# Side-chain replacements in a minibinder against Hsp15

The site on the ribosome-associated heat shock protein Hsp15 from Alphaproteobacteria posed a mixed chemical problem. Flexible, positively charged arginines lay beside aromatic rings and exposed loop backbone, so a binder had to accommodate groups that favor water alongside groups that favor burial. Every structure and binding outcome described here was computed, and none was measured.

Target sequence: MRLDKFLWFVRLAATRSVAQAIAQSGHVRIDGRAVDRAHAIVRIGNVLSMPLHGRVRIIRIEAIPTRRGPAPEARSCYDDLSPVDGMPPPP

Starting 69-residue minibinder: SIYEEIYEEALRQGSYDLVNRGFDLAWDEEDRAKEEGGADAKKTLAYLDSMEKKFLALNYELDEIMANQ

Each step modified the best design so far, called the parent sequence. All replacements were in the binder.

## 1. F23L+D63V

Binder Phe23 rested against target Trp8, and binder Asp63 formed a salt bridge with target Arg11. F23L+D63V was predicted to reduce affinity and was discarded. No reliable pose emerged. Loss of the aromatic contact, the charge pair or both may have been responsible.

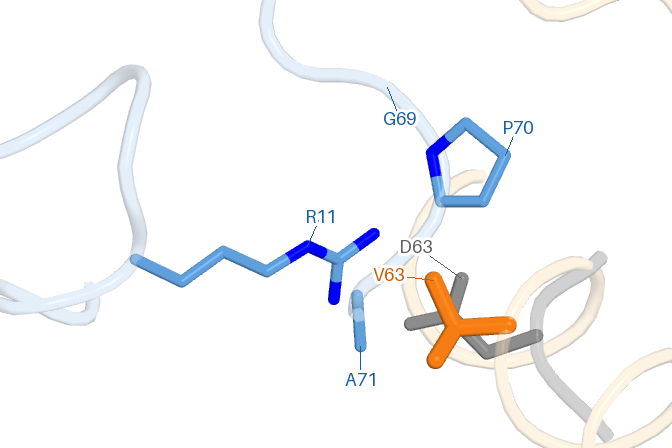
D63V overlaid on the parent pose near target Arg11 and Pro70, with the old side chain gray, the new one orange and target residues blue. Each close-up shows one of several predicted models, with close polar atoms joined by dashes; the description keeps to bonds found in a majority of the models.

## 2. L56V+N59Y

Binder Leu56 touched target Trp8 and Thr15, while binder Asn59 hydrogen-bonded to target Arg11 and Arg68. The variant was predicted to bind more loosely than the parent sequence and was dropped. Its placement was uncertain. Valine's shorter reach or tyrosine's bulk could have disturbed these contacts.

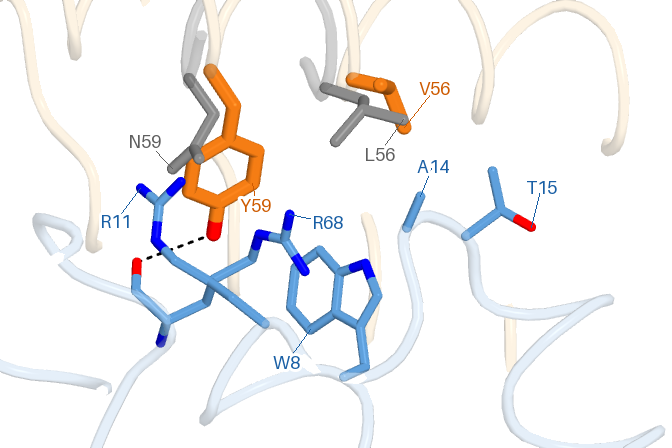
L56V+N59Y with target Trp8, Arg11, Thr15 and Arg68.

## 3. N20E+N59E

Binder Asn20 and Asn59 both hydrogen-bonded to the backbone of target Arg68. Carrying N20E+N59E, the binder was expected to attach less firmly, so the parent sequence stood. The complex could not be modelled with confidence. Glutamate complements arginine's charge but cannot donate a hydrogen bond as an amide does, which may have mattered beside this backbone.

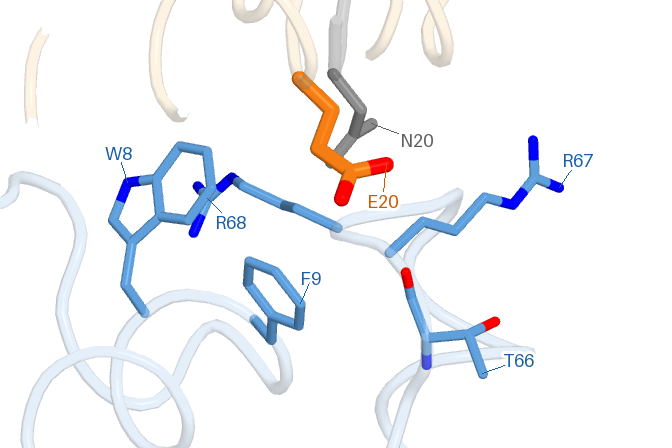
N20E with target Phe9, Arg67 and Arg68.

## 4. L56W+D63W

Tryptophans replaced binder Leu56, which adjoined target Trp8 and Thr15, and binder Asp63, the partner of target Arg11. In silico, affinity declined, and neither replacement was kept. Without a dependable pose, crowding and the lost charge remained only possible causes.

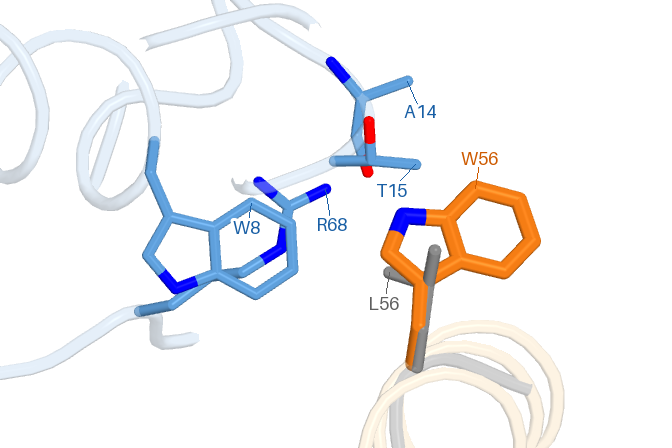
L56W overlaid on the parent pose near target Trp8, Thr15 and Arg68.

## 5. N20Y+E52D

Binder Asn20 lay against target Arg67 and Arg68, bonding to the latter's backbone, while binder Glu52 grazed target Arg16. N20Y+E52D was predicted to be roughly affinity-neutral, and the parent sequence was retained. Binder Tyr20 packed against target Phe9 and Arg67, and binder Asp52 and Asp24 formed salt bridges with target Arg16 and Lys5, respectively. Such gains may have offset the lost backbone bond.

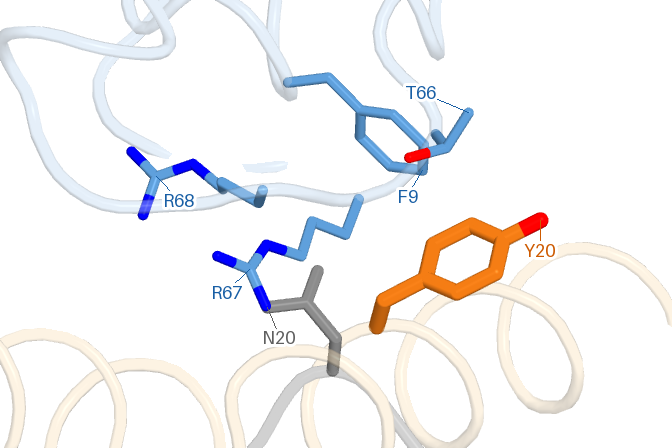
N20Y with target Phe9, Arg67 and Arg68.

## 6. D24N

Binder Asp24 made only marginal contact with target Phe9. The D24N variant was predicted to bind far more tightly and became the parent sequence. Binder Asn24 hydrogen-bonded to target Lys5 and packed against target Phe9, while binder Trp27 and Asp31 reached target Gln20. A neutral amide is cheaper to remove from water than a carboxylate, which plausibly helped the helix settle beside the aromatic ring.

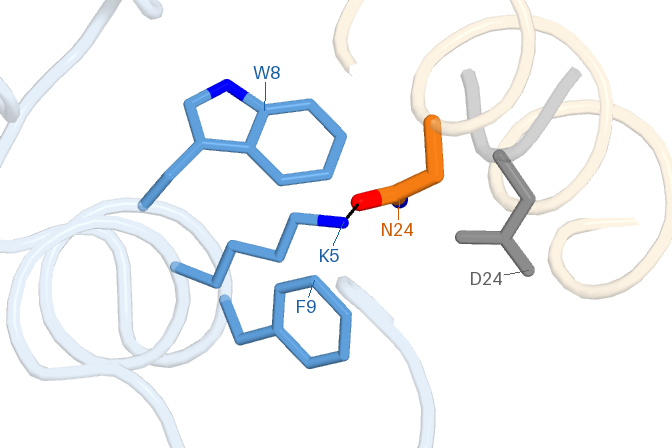
D24N with target Lys5, Trp8 and Phe9.

## 7. D63E

Binder Asp63, paired with target Arg11, was lengthened by one methylene group. With D63E, the binder was expected to attach far less firmly, and the variant was rejected. No trustworthy pose was obtained. Because the charge was conserved, the large penalty in this sequence background had no clear explanation.

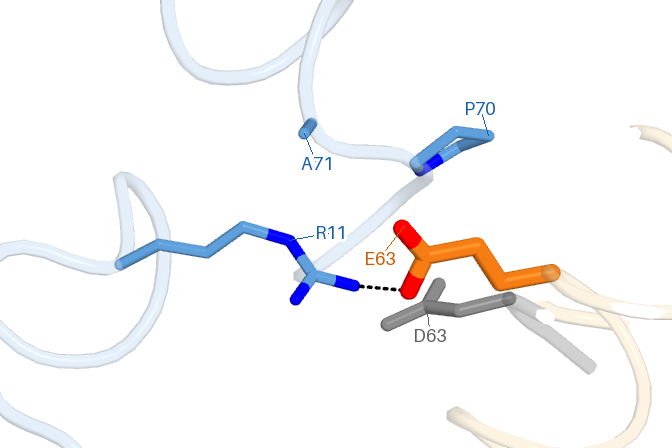
D63E with target Arg11, Pro70 and Ala71.

## 8. Y16L+D17P+N59R

Binder Tyr16 covered target Arg67, Gly69 and Pro70, binder Asp17 paired with target Arg67, and binder Asn59 bonded to target Arg11 and Arg68. Computed affinity fell sharply for the triple variant, which was discarded. Its pose was unresolved. Ring loss, a proline in a helix and a positive charge among arginines were all plausible liabilities.

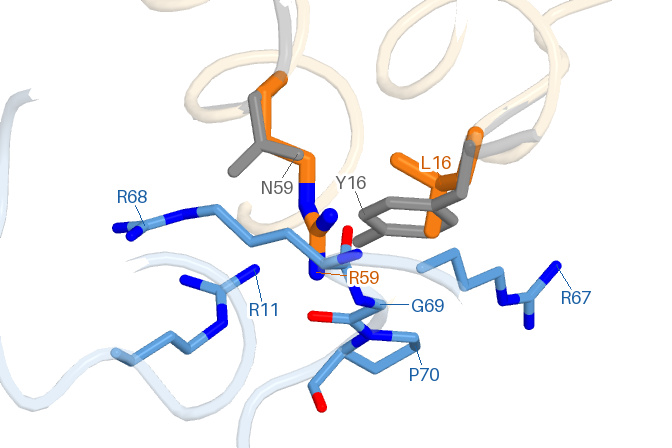
Y16L+N59R overlaid on the parent pose near target Arg11, Arg67, Arg68 and Pro70.

## 9. G14P+E30D+K53V

Binder Glu30 formed a salt bridge with target Arg16, whereas binder Gly14, in a loop, and Lys53, in helix 3, had no persistent target contact. G14P+E30D+K53V was predicted to enhance affinity and was carried forward.

Binder Asp30 kept the salt bridge and, like binder Lys34, gained a hydrogen bond to target Gln20, although binder Asp17 lost its pairing with target Arg67. Binder Pro14 and Val53 made no lasting contact. The shorter acid may have fitted better, or proline may have stiffened the loop, but the effects could not be separated.

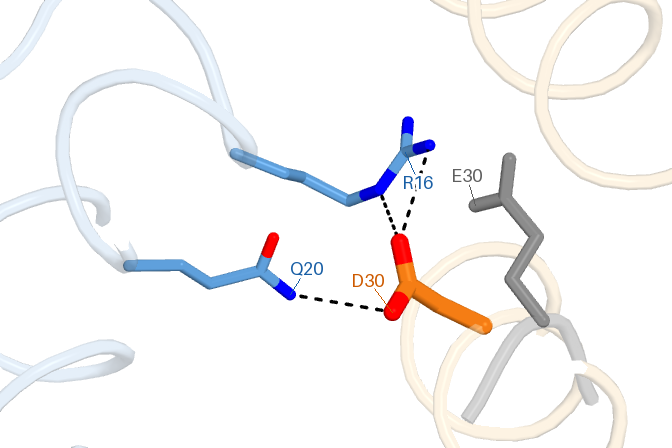
E30D with target Arg16 and Gln20.

## 10. N20S+A26Q

Binder Asn20 packed against target Arg67 and Arg68, and binder Ala26 skimmed target Arg16. Modelled binding was looser than for the parent sequence, which was kept. Binder Ser20 preserved the backbone hydrogen bond to target Arg68 but no longer packed against that residue, and binder Phe23, Leu56 and Tyr60 also lost contacts with it. Binder Gln26 remained peripheral. Poorer enclosure of the arginine was a likely cause.

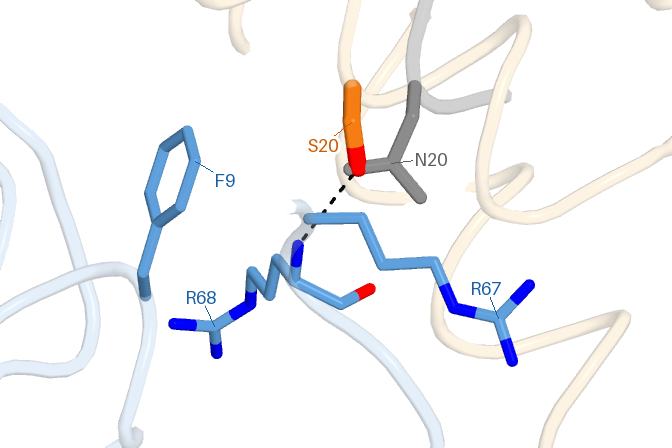
N20S with target Phe9, Arg67 and Arg68.

## 11. Y16T

Binder Tyr16 lay over target Gly69 and Pro70. Carrying Y16T, the binder was expected to hold far less firmly, and the replacement was dropped. Binder Thr16 touched only target Arg67, and binder Tyr60 lost its hydrogen bond to target Arg68. Threonine probably lacked the broad surface needed to cover the glycine and proline.

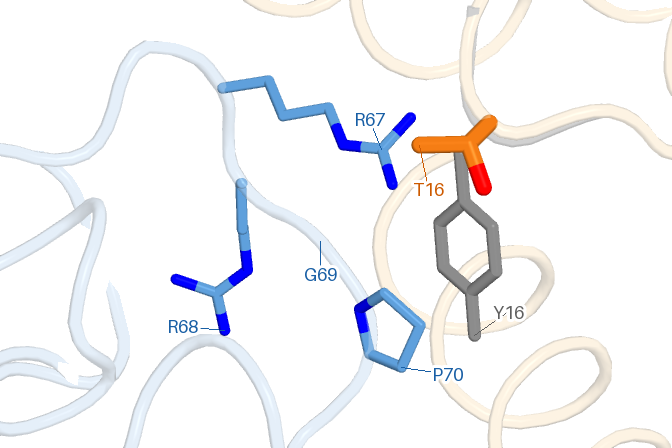
Y16T with target Arg67, Gly69 and Pro70.

## 12. T44R+N59Q

Binder Thr44 had no stable target contact, and binder Asn59 hydrogen-bonded to target Arg68. In silico, affinity improved, making T44R+N59Q the parent sequence. Binder Gln59 kept that bond, packed against the arginine and reached its backbone, while binder Asp17 regained its salt bridge with target Arg67. Binder Arg44 did not engage the target. The longer amide offered the more direct explanation, although it was never tested alone.

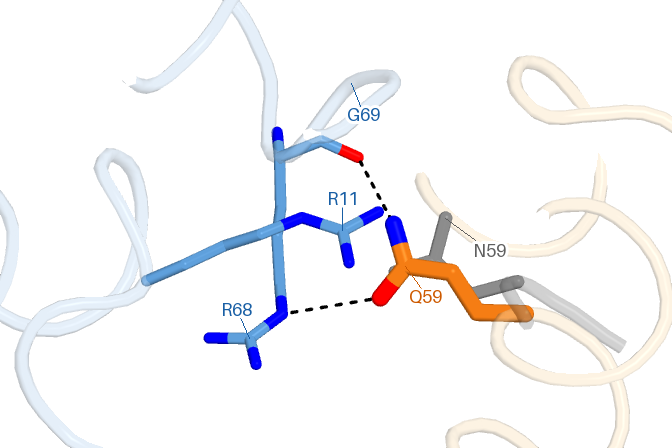
N59Q with target Arg11, Arg68 and Gly69.

## 13. N24L+Q59Y+D63Y

Binder Asn24 by now only brushed target Phe9, while binder Gln59 and Asp63 engaged target Arg68 and Arg11, respectively. The combination was predicted to reduce affinity greatly and was rejected. The binder adopted a different pose, with its Leu24 on target Gly54, its Tyr59 on target Val56, Ile58 and Ser82, and its Tyr63 at target Asp79 and Leu81. This shift suggested that the bulkier set no longer matched the original site.

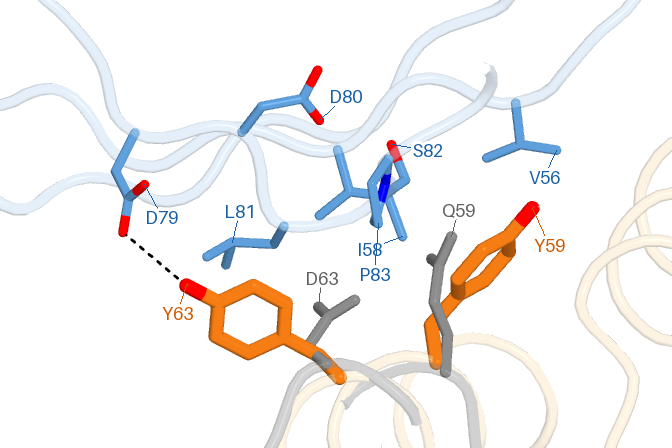
Q59Y+D63Y near target Val56, Ile58, Asp79 and Leu81, with the parent binder overlaid on the new pose.

## 14. E29L+D63E

Binder Glu29 lacked a consistent target contact, and binder Asp63 paired with target Arg11. The variant was predicted to bind more tightly and became the parent sequence. Binder Glu63 retained the salt bridge, and binder Leu29 stayed out of the interface. Binder Gln59 gained a hydrogen bond to the backbone of target Gly69, and binder Tyr60 regained one to target Arg68.

Since D63E alone had fared far worse in step 7, its effect appeared to depend on context. Either E29L, perhaps by stabilizing its helix, or the replacements adopted in between could have made the difference.

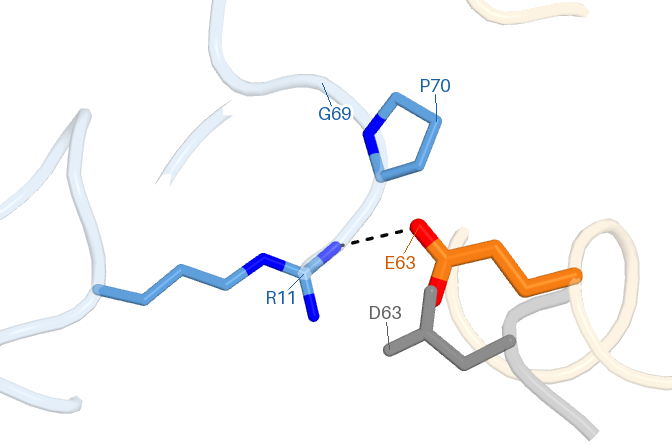
D63E with target Arg11, Gly69 and Pro70.

## 15. Y16D+D49Y+E52S

Binder Tyr16 covered target Arg67, Gly69 and Pro70. Binder Asp49 and Glu52 both paired with target Arg16, and the glutamate also bonded to target Trp8. With all three replaced, the binder was expected to attach far less firmly and was set aside. No convincing pose emerged. Removing both the ring and the acids probably weakened two regions of the interface at once.

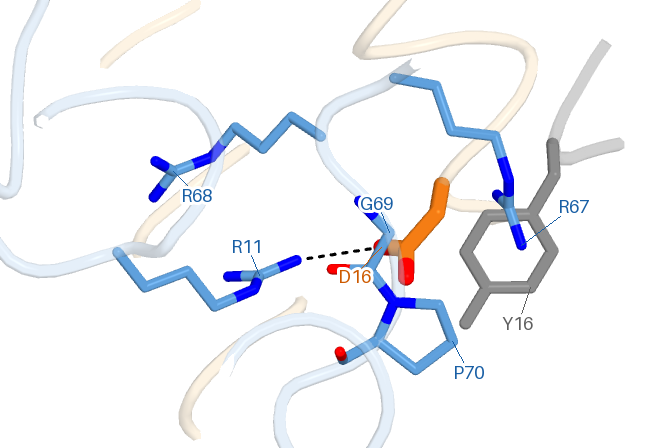
Y16D with target Arg67, Gly69 and Pro70.

## 16. N20Q+D30W+L56N

Binder Asn20 and Leu56 packed against target Arg68, while binder Asp30 linked target Arg16 and Gln20. Computed affinity declined steeply, leaving the parent sequence in place. Binder Gln20 kept the backbone bond to target Arg68 and binder Asn56 hydrogen-bonded to that residue, but neither packed against it. Binder Trp30 merely rested on target Gln20. The lost salt bridge and reduced packing may both have contributed.

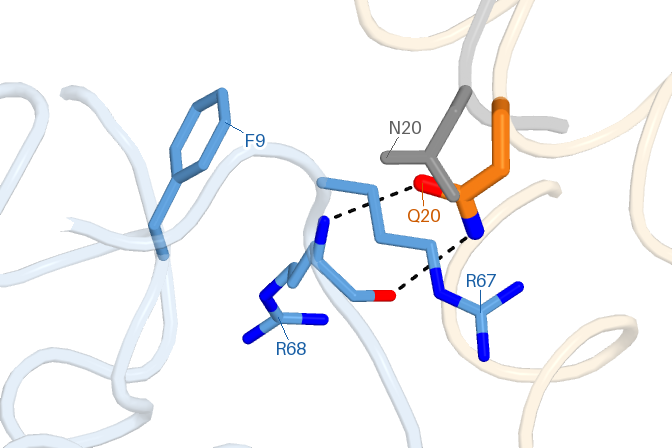
N20Q with target Phe9, Arg67 and Arg68.

## 17. Y16L+L48E

Binder Tyr16 spanned target Arg67, Gly69 and Pro70, and the backbone of binder Leu48 hydrogen-bonded to target Arg16. Y16L+L48E was predicted to be strongly affinity-reducing and was not kept. Binder Leu16 reached only target Pro70, and binder Glu48 scarcely met target Arg16 despite its complementary charge. Reduced loop coverage was consistent with step 11, though the lost backbone bond may also have mattered.

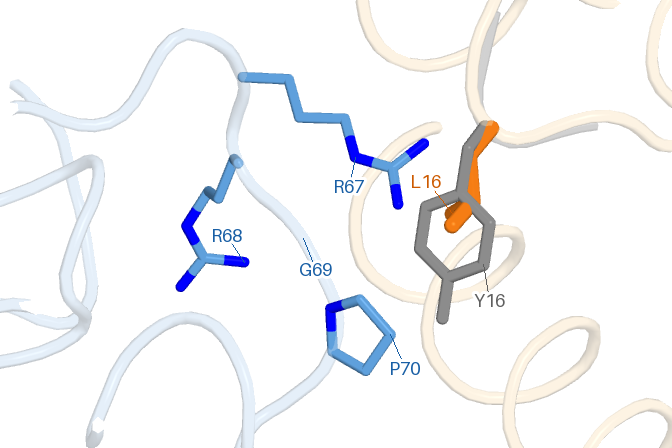
Y16L with target Arg67, Gly69 and Pro70.

## 18. F23L+R44E+E63D

Binder Phe23 touched target Trp8 and Arg68, binder Arg44 had no regular target partner, and binder Glu63 paired with target Arg11. Predicted binding was far looser, and the variant was discarded. Binder Leu23 touched only target Trp8, binder Asp63 kept the salt bridge, and binder Glu44 made no lasting contact. Binder Leu56 also parted from target Arg68. Loss of the ring was a plausible cause, as in step 1, but neither step isolated F23L.

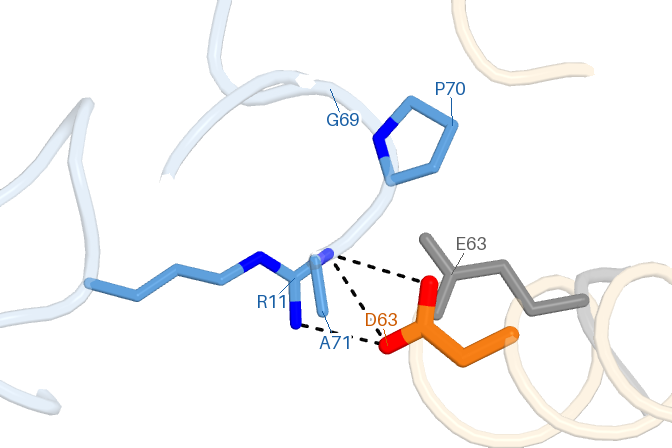
E63D with target Arg11, Gly69 and Pro70.

## 19. W27M

Binder Trp27 nestled among target Asp4, Lys5, Trp8, Phe9, Arg16 and Gln20. Carrying W27M, the binder was expected to attach far less firmly, so tryptophan was retained. Binder Met27 reached only target Lys5, Trp8 and Arg16. A narrow, flexible chain apparently could not fill the space occupied by the indole.

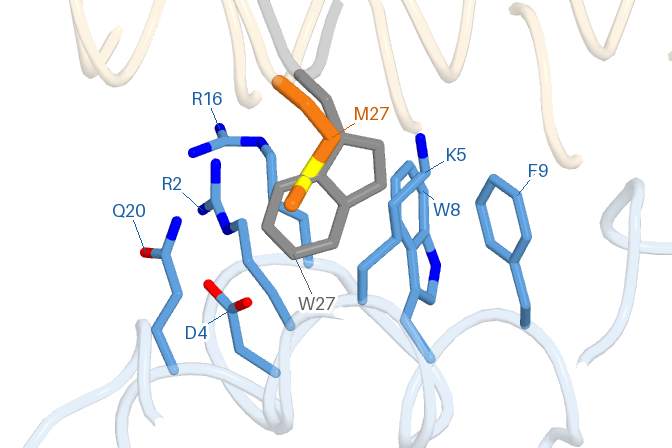
W27M with target Asp4, Lys5, Trp8, Phe9, Arg16 and Gln20.

## Final design and preferences of the site

The best design arose in step 14 and carried G14P+D24N+E29L+E30D+T44R+K53V+N59Q+D63E. It was predicted to bind far better than the starting design, with a confidently modelled interface.

Final sequence: SIYEEIYEEALRQPSYDLVNRGFNLAWDLDDRAKEEGGADAKKRLAYLDSMEVKFLALQYELEEIMANQ

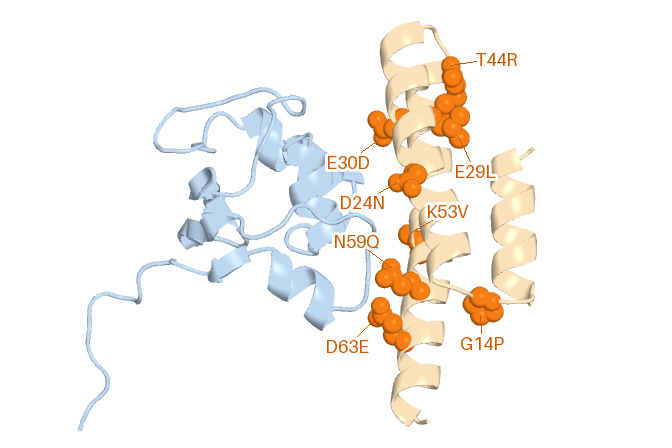
The final complex, with the target pale blue, the binder pale orange and side chains that differ from the start shown as orange spheres.

The predictions favored broad aromatic side chains along binder helix 2. Single replacements supported binder Trp27 in the hollow around target Trp8, and binder Tyr16 over target Gly69 and Pro70. Support for binder Phe23 came only from combined replacements.

Neutral amides were favored at binder position 24, beside target Phe9, and at binder positions 20 and 59, where asparagine and glutamine bonded to the target backbone around Arg68. Binder Leu56 and Tyr60 helped enclose that arginine. Acids served where they had specific partners: binder Asp30, Asp49 and Glu52 at target Arg16, binder Asp31 at target Arg2, and binder position 63 at target Arg11, where the preferred length depended on the surrounding sequence.

The predictions disfavored variants that shrank the aromatic anchors, exchanged the loop-facing amides for charged residues, or put bulky rings at binder positions 30, 56, 59 or 63, although most of these replacements were tested only in combination. Despite the site's many arginines, they favored well-placed rings, amides and acids over simply adding negative charge.